Side-chain replacements in a minibinder against an HPt domain protein

A phenylalanine, flanked by methionines and an isoleucine, marked the largely helical site on the target, an HPt domain-containing protein from Nonlabens. A 79-residue minibinder faced this site with its second and third helices. All structures and binding effects described here were predicted by computation, and none was measured.

Target sequence: MKKMTYDLSQIKNISDNDPDFIKMMVDTFVKEMPVDLERLAAAVVEEDRVNVHRFAHKMKPSLELFGLKSHEHAHNLEIWGKEDIQKDINEDFMILHQELENTLIELKRDF

Starting binder: DALRELESLFRRFERLIEEISRREGELSEEDREYLDDLVDLFDALVDMAEDDADDPETSEMYEEILERAVRKLEKRFFN

Backbone model:
């Protein structure tokens, strides 16, 4: 049994299973999340705490809505950017990046 | 202009949530889950709109999603 990286339970609930509304929400996610991911990636490379916080914070609610487990990694990145925490954030970012890339492929396939 | 429409929809959403909260004892578990999920959507849209306010295509997408969410909320709780 192949497990998907997303879970549309919340999306289905708020849309009352309206397929046009679900499609619109999926299309918005597929359009916007790659842009935010690229901006986050650049901020991580530059160790730009302000922009790591900004883009991880922005992405986190959408990751939760679509059921991605890596919202936890976005939270870690957000906190690192906001606070003066000394840690290597590359692992959190790589996990988030990999899961989100998989989710985008799956959503484009399924919708 | 799109930002003003979004702000109007955000205010309307907040008023509707407040009105439904006054009926909290009448809400089923399914109704509470629905409201929690809508609050999550609302939070996502607020954060996205703050960063993308000067992109009219993106602002129009957020406005349409929020408008549909508000209409579904009204239909479910106010008919």

Binder helix 2 initially ran from target Ile14 to Lys58, while helix 3 covered target Phe21, Met24 and Thr28. Each trial modified the template, meaning the best design up to that point, and was compared with it. Residues belong to the binder unless marked as the target's.

1. Ile65, which lay against target Phe21, Met24 and Thr28, was changed to Leu. The ranking was essentially unchanged, and the template was kept. Leucine traded target Phe21 for Met25, perhaps an even exchange of hydrophobic surface.

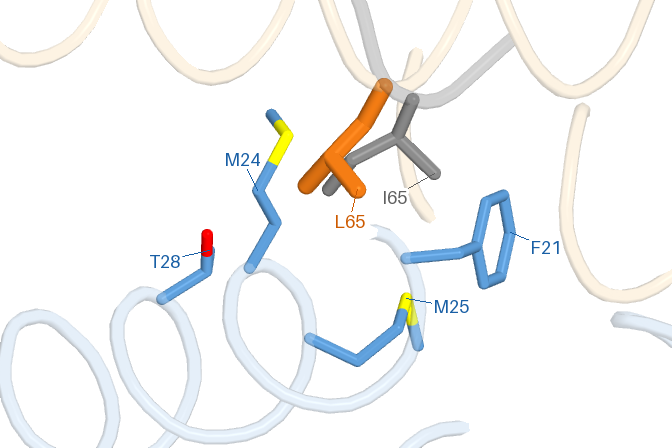
Ile65 to Leu beside target Phe21, Met24, Met25 and Thr28, with the old side chain gray, the new one orange and target residues blue. Only one of the repeated predictions is pictured each time, with dashes for its possible hydrogen bonds; the text goes by what most predictions agree on, which may be fewer bonds.

2. Ile65 to Leu was paired with Lys72 to Phe, where lysine had contacted target Ser15 and Phe21. The pair ranked far higher and became the template. Leu65 met target Phe21, Met24, Met25 and Thr28, while Phe72 kept lysine's partners. Comparison with trial 1 pointed to Phe72, whose ring probably suited target Phe21 better than a charged chain did.

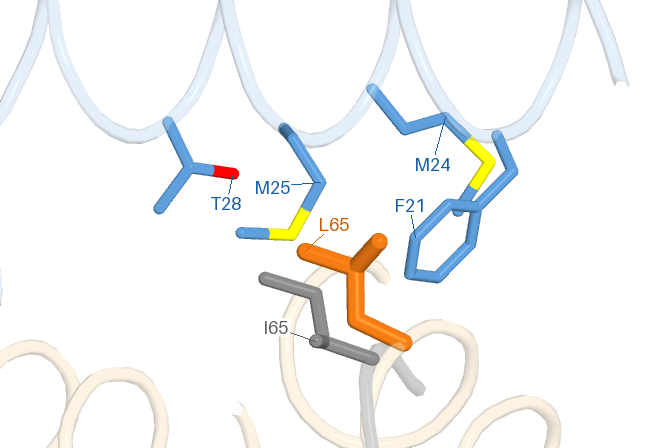
Ile65 to Leu with target Phe21, Met24, Met25 and Thr28.

3. Asp36 to Glu and Ala53 to Leu, both outside the interface, accompanied Leu41 to Phe and Leu65 to Ile. Both leucines had touched target Phe21 and Met25. The design scored far below the template. It could not be placed reliably on the target, leaving the cause unresolved.

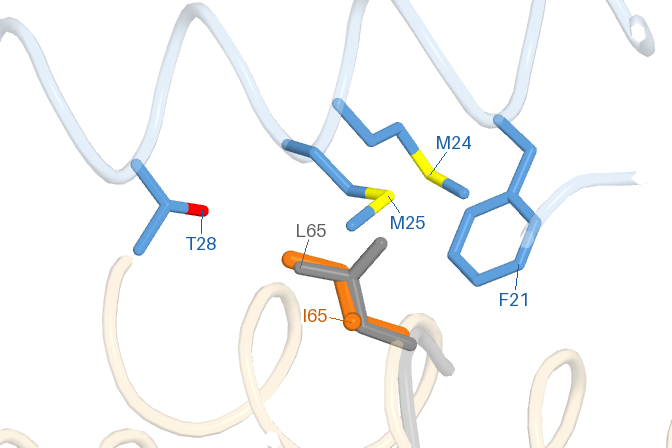
Leu65 to Ile near target Phe21, Met24, Met25 and Thr28.

4. Leu41 to Phe and Leu65 to Pro altered the same leucines over target Phe21 and Met25. The combination was computed to be strongly unfavorable. The binder shifted, with Phe41 meeting target Met25, Thr28, Ser62 and Leu65, and Pro65 retaining only target Met24. Proline may have distorted helix 3, although its effect was not isolated.

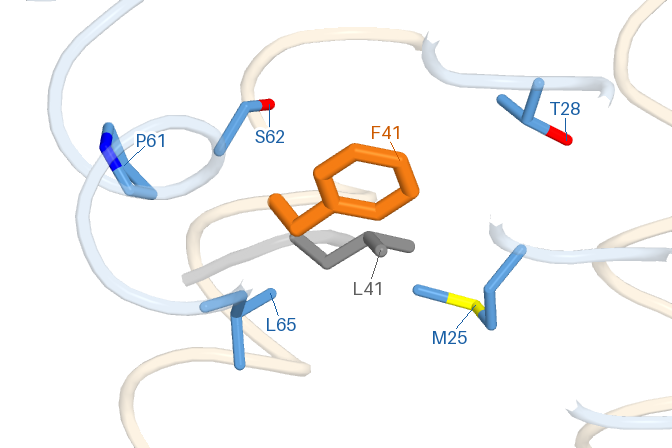
Leu41 to Phe near target Met25, Thr28, Ser62 and Leu65, with the old binder laid onto the new pose.

5. Asp40, which grazed target Gln10, was changed to Gln, and Leu65, on the patch around target Met24, to Ala. This ranked much lower. Gln40 only brushed target Glu64, and Ala65 scarcely reached target Phe21 and Met25, suggesting that a methyl group left the patch underfilled.

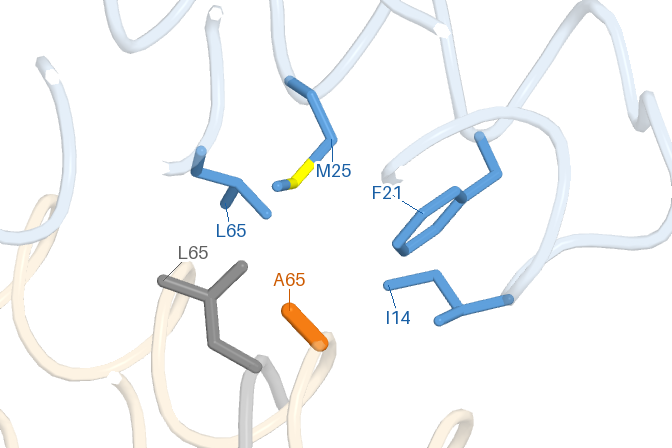
Leu65 to Ala near target Ile14, Phe21 and Met25, with the old binder superposed on the new pose.

6. Ala44 to Lys, Tyr62 to Gln, Glu64 to Lys and Arg68 to Lys were combined. The first three had touched target Pro61, Thr28 and Met24, respectively, and Arg68 had formed a salt bridge with target Asp18. The set was expected to hurt binding severely. No dependable pose emerged to show which replacement mattered.

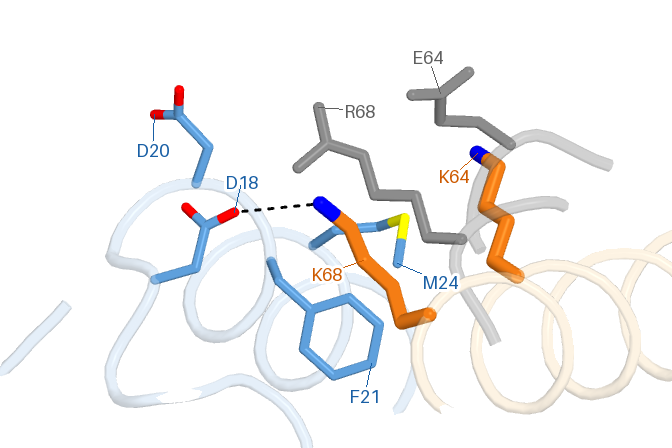
Arg68 to Lys and Glu64 to Lys beside target Asp18, Asp20, Phe21 and Met24.

7. Asp37, which hydrogen-bonded to target Gln10 and rested against target Ile14, was changed to Asn. The variant scored far below the template. Asn37 held no lasting contact. Since the two side chains are similar in size, the carboxylate's charge or stronger hydrogen-bond acceptance probably mattered.

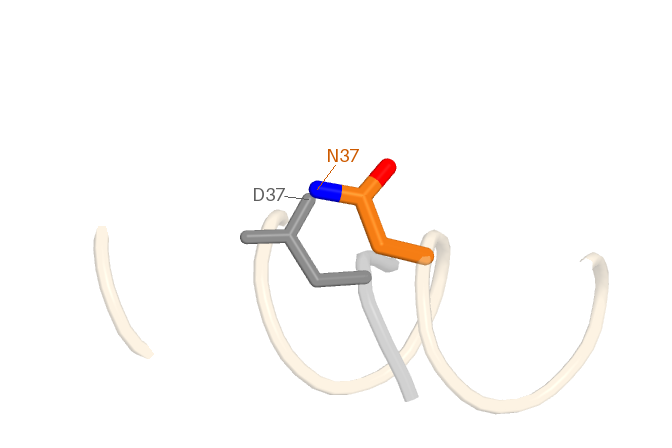
Asp37 to Asn, with the old binder overlaid on the new pose and no target residue near enough to draw.

8. Asp47 to Trp and Asp51 to Asn, both at the fringe of target Lys58, joined Leu65 to Phe and Phe72 to Ser, both against target Phe21. Together they were computed to be highly unfavorable. The binder's placement was uncertain, so disrupted packing around target Phe21 was only one possible cause.

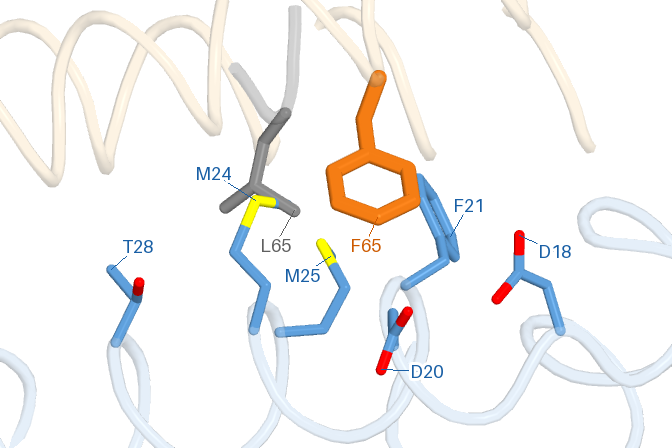
Leu65 to Phe with target Phe21, Met24, Met25 and Thr28.

9. Ala69, which had no persistent target contact, was changed to Val. The design ranked higher and became the template. Valine reached target Phe21, probably filling a small gap beside the ring between binder Leu65 and Phe72.

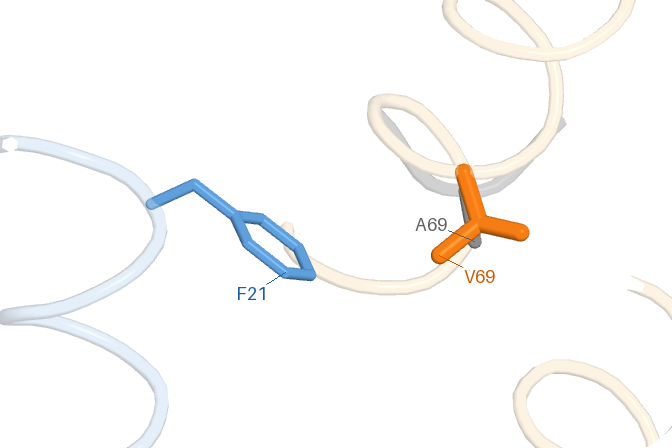
Ala69 to Val beside target Phe21.

10. Arg68, which paired with target Asp18 and lay on target Phe21, was changed to Ala. The replacement was computed to be about neutral, and Arg68 stayed. Alanine still touched the ring but lost the salt bridge, suggesting that this charge pair contributed little.

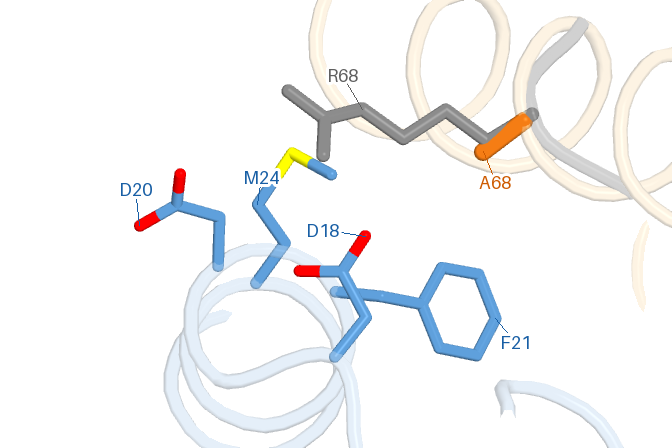
Arg68 to Ala near target Asp18, Asp20, Phe21 and Met24.

11. Leu38, in marginal contact with target Ile14, was changed to Phe, and Val69, on target Phe21, to Met. The pair ranked far lower. Phe38 settled against target Ile14 and Met69 kept valine's partner, so the contacts did not explain the drop.

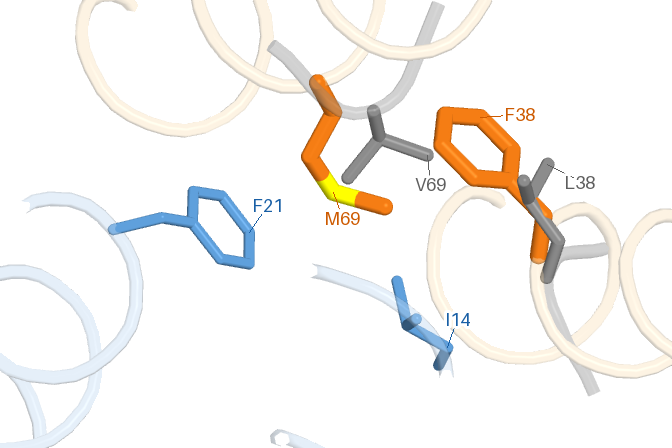
Val69 to Met and Leu38 to Phe with target Ile14 and Phe21.

12. Leu41 to Tyr was combined with Ala44 to Lys. Leucine had contacted target Ile14, Phe21 and Leu65, and alanine had skimmed target Pro61. The replacements were expected to hurt considerably. Tyr41 added target Met25, Lys44 found no stable partner, and Asp51 lost target Lys58. A hydroxyl or a charge beside this nonpolar surface may have been costly.

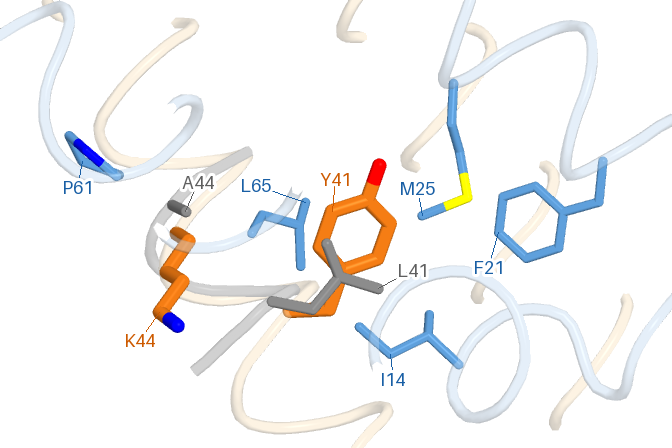
Leu41 to Tyr and Ala44 to Lys near target Ile14, Phe21, Met25, Pro61 and Leu65.

13. Leu65, seated on target Phe21, Met24 and Met25, was changed to Phe. This replacement alone scored far below the template. No reliable pose was obtained, but the larger, rigid ring plausibly fitted less well than leucine.

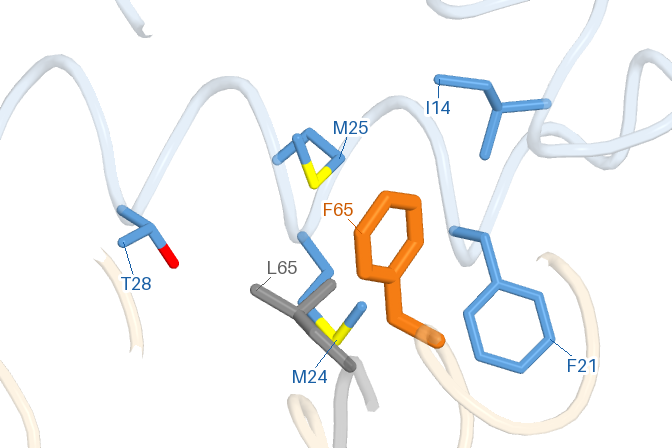
Leu65 to Phe among target Ile14, Phe21, Met24, Met25 and Thr28.

14. Arg12 to Glu and Glu33 to Ala, both without lasting target contacts, accompanied Leu38 to Val and Leu41 to Phe. Leu38 had grazed target Ile14, while Leu41 had met target Ile14, Phe21 and Leu65. The design scored above the template, and all four replacements were carried forward. Phe41 added target Ile11 and Met25, Phe72 gained target Ile14 and Asp18, and Val38 remained marginal. Fuller hydrophobic packing was a plausible reason, though no replacement could be credited alone.

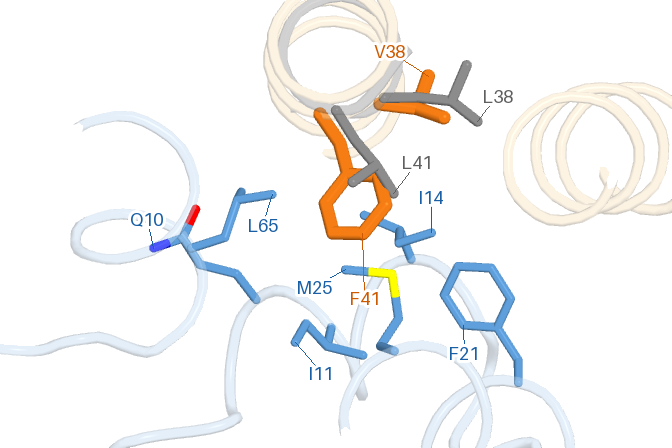
Leu41 to Phe and Leu38 to Val with target Ile11, Ile14, Phe21, Met25 and Leu65.

15. Asp51, which leaned on target Lys58, was changed to Ser. The design ranked about level with the template, which was retained. Serine preserved the contact, suggesting that a negative charge was dispensable here.

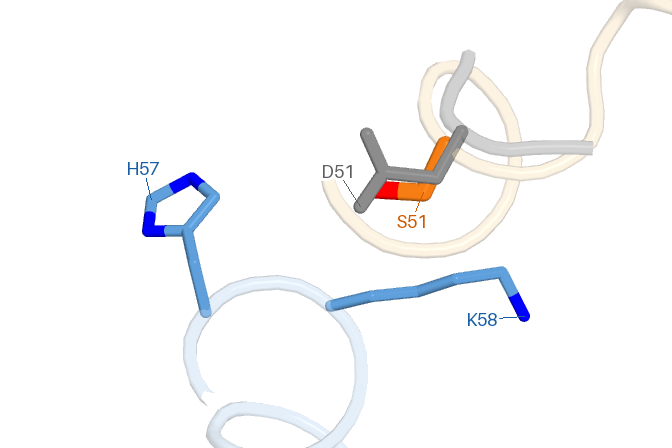
Asp51 to Ser beside target His57 and Lys58.

16. Tyr34 to Phe, Ala44 to Val, Leu45 to Ile and Leu65 to Met were made together. Tyr34 had hydrogen-bonded to the backbone of target Ile14, Ala44 had touched target Leu65, and both binder leucines had met target Met25. The set was computed to be very unfavorable. Phe34 lacked the hydrogen bond, Val44 moved to target Pro61, Ile45 lost contact, and Met65 exchanged target Phe21 for Thr28. Any of these changes could have contributed.

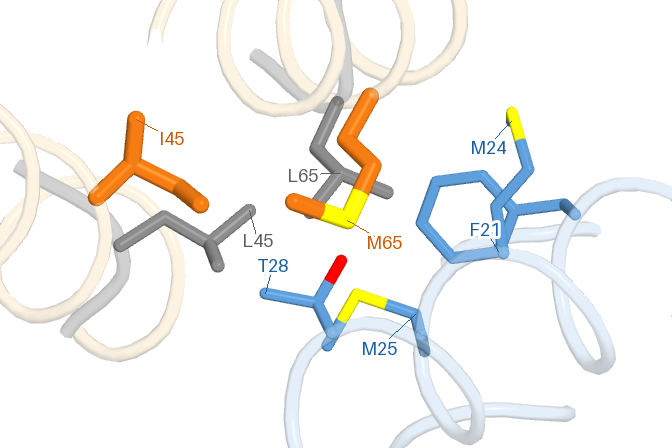
Leu65 to Met and Leu45 to Ile near target Phe21, Met24, Met25 and Thr28.

17. Glu63 to Leu, Glu64 to Gln, Leu65 to Phe and Val69 to Ile altered helix 3. Glu63 had lacked a target partner, Glu64 had touched target Met24, and the other two had shared target Phe21. The design ranked lower. Phe65 added target Thr28, but Gln64 and Ile69 made only faint contact, possibly because the bulkier residues disturbed the helix's fit.

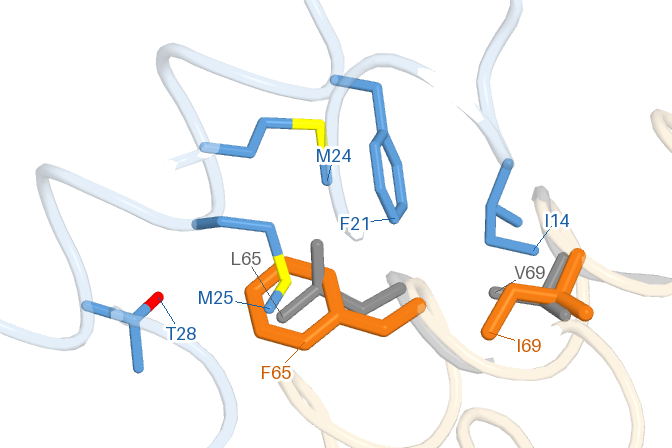
Leu65 to Phe and Val69 to Ile with target Phe21, Met24, Met25 and Thr28.

The best design came from trial 14. It ranked far higher than the start and had a confidently predicted interface. It carried Arg12 to Glu, Glu33 to Ala, Leu38 to Val, Leu41 to Phe, Ile65 to Leu, Ala69 to Val and Lys72 to Phe.

Final binder: DALRELESLFREFERLIEEISRREGELSEEDRAYLDDVVDFFDALVDMAEDDADDPETSEMYEELLERVVRFLEKRFFN

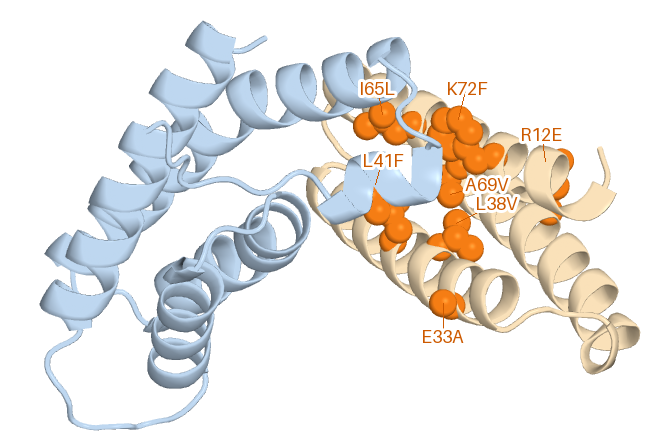
The final complex, with the target pale blue, the binder pale orange and side chains differing from the start as orange spheres.

The predictions favored a hydrophobic enclosure of target Phe21, built from an aromatic ring at binder position 72, valine at 69, leucine at 65 and a large nonpolar residue at 41 (phenylalanine in the best combination). At the polar edge they favored Asp37 over its amide, and every template kept Tyr34, whose hydroxyl could bond to the target backbone. The charges at positions 51 and 68 each appeared optional. The predictions argued against phenylalanine at 65 and, from combined replacements only, against proline or alanine there, lysine at 44 and side chains larger than valine at 69.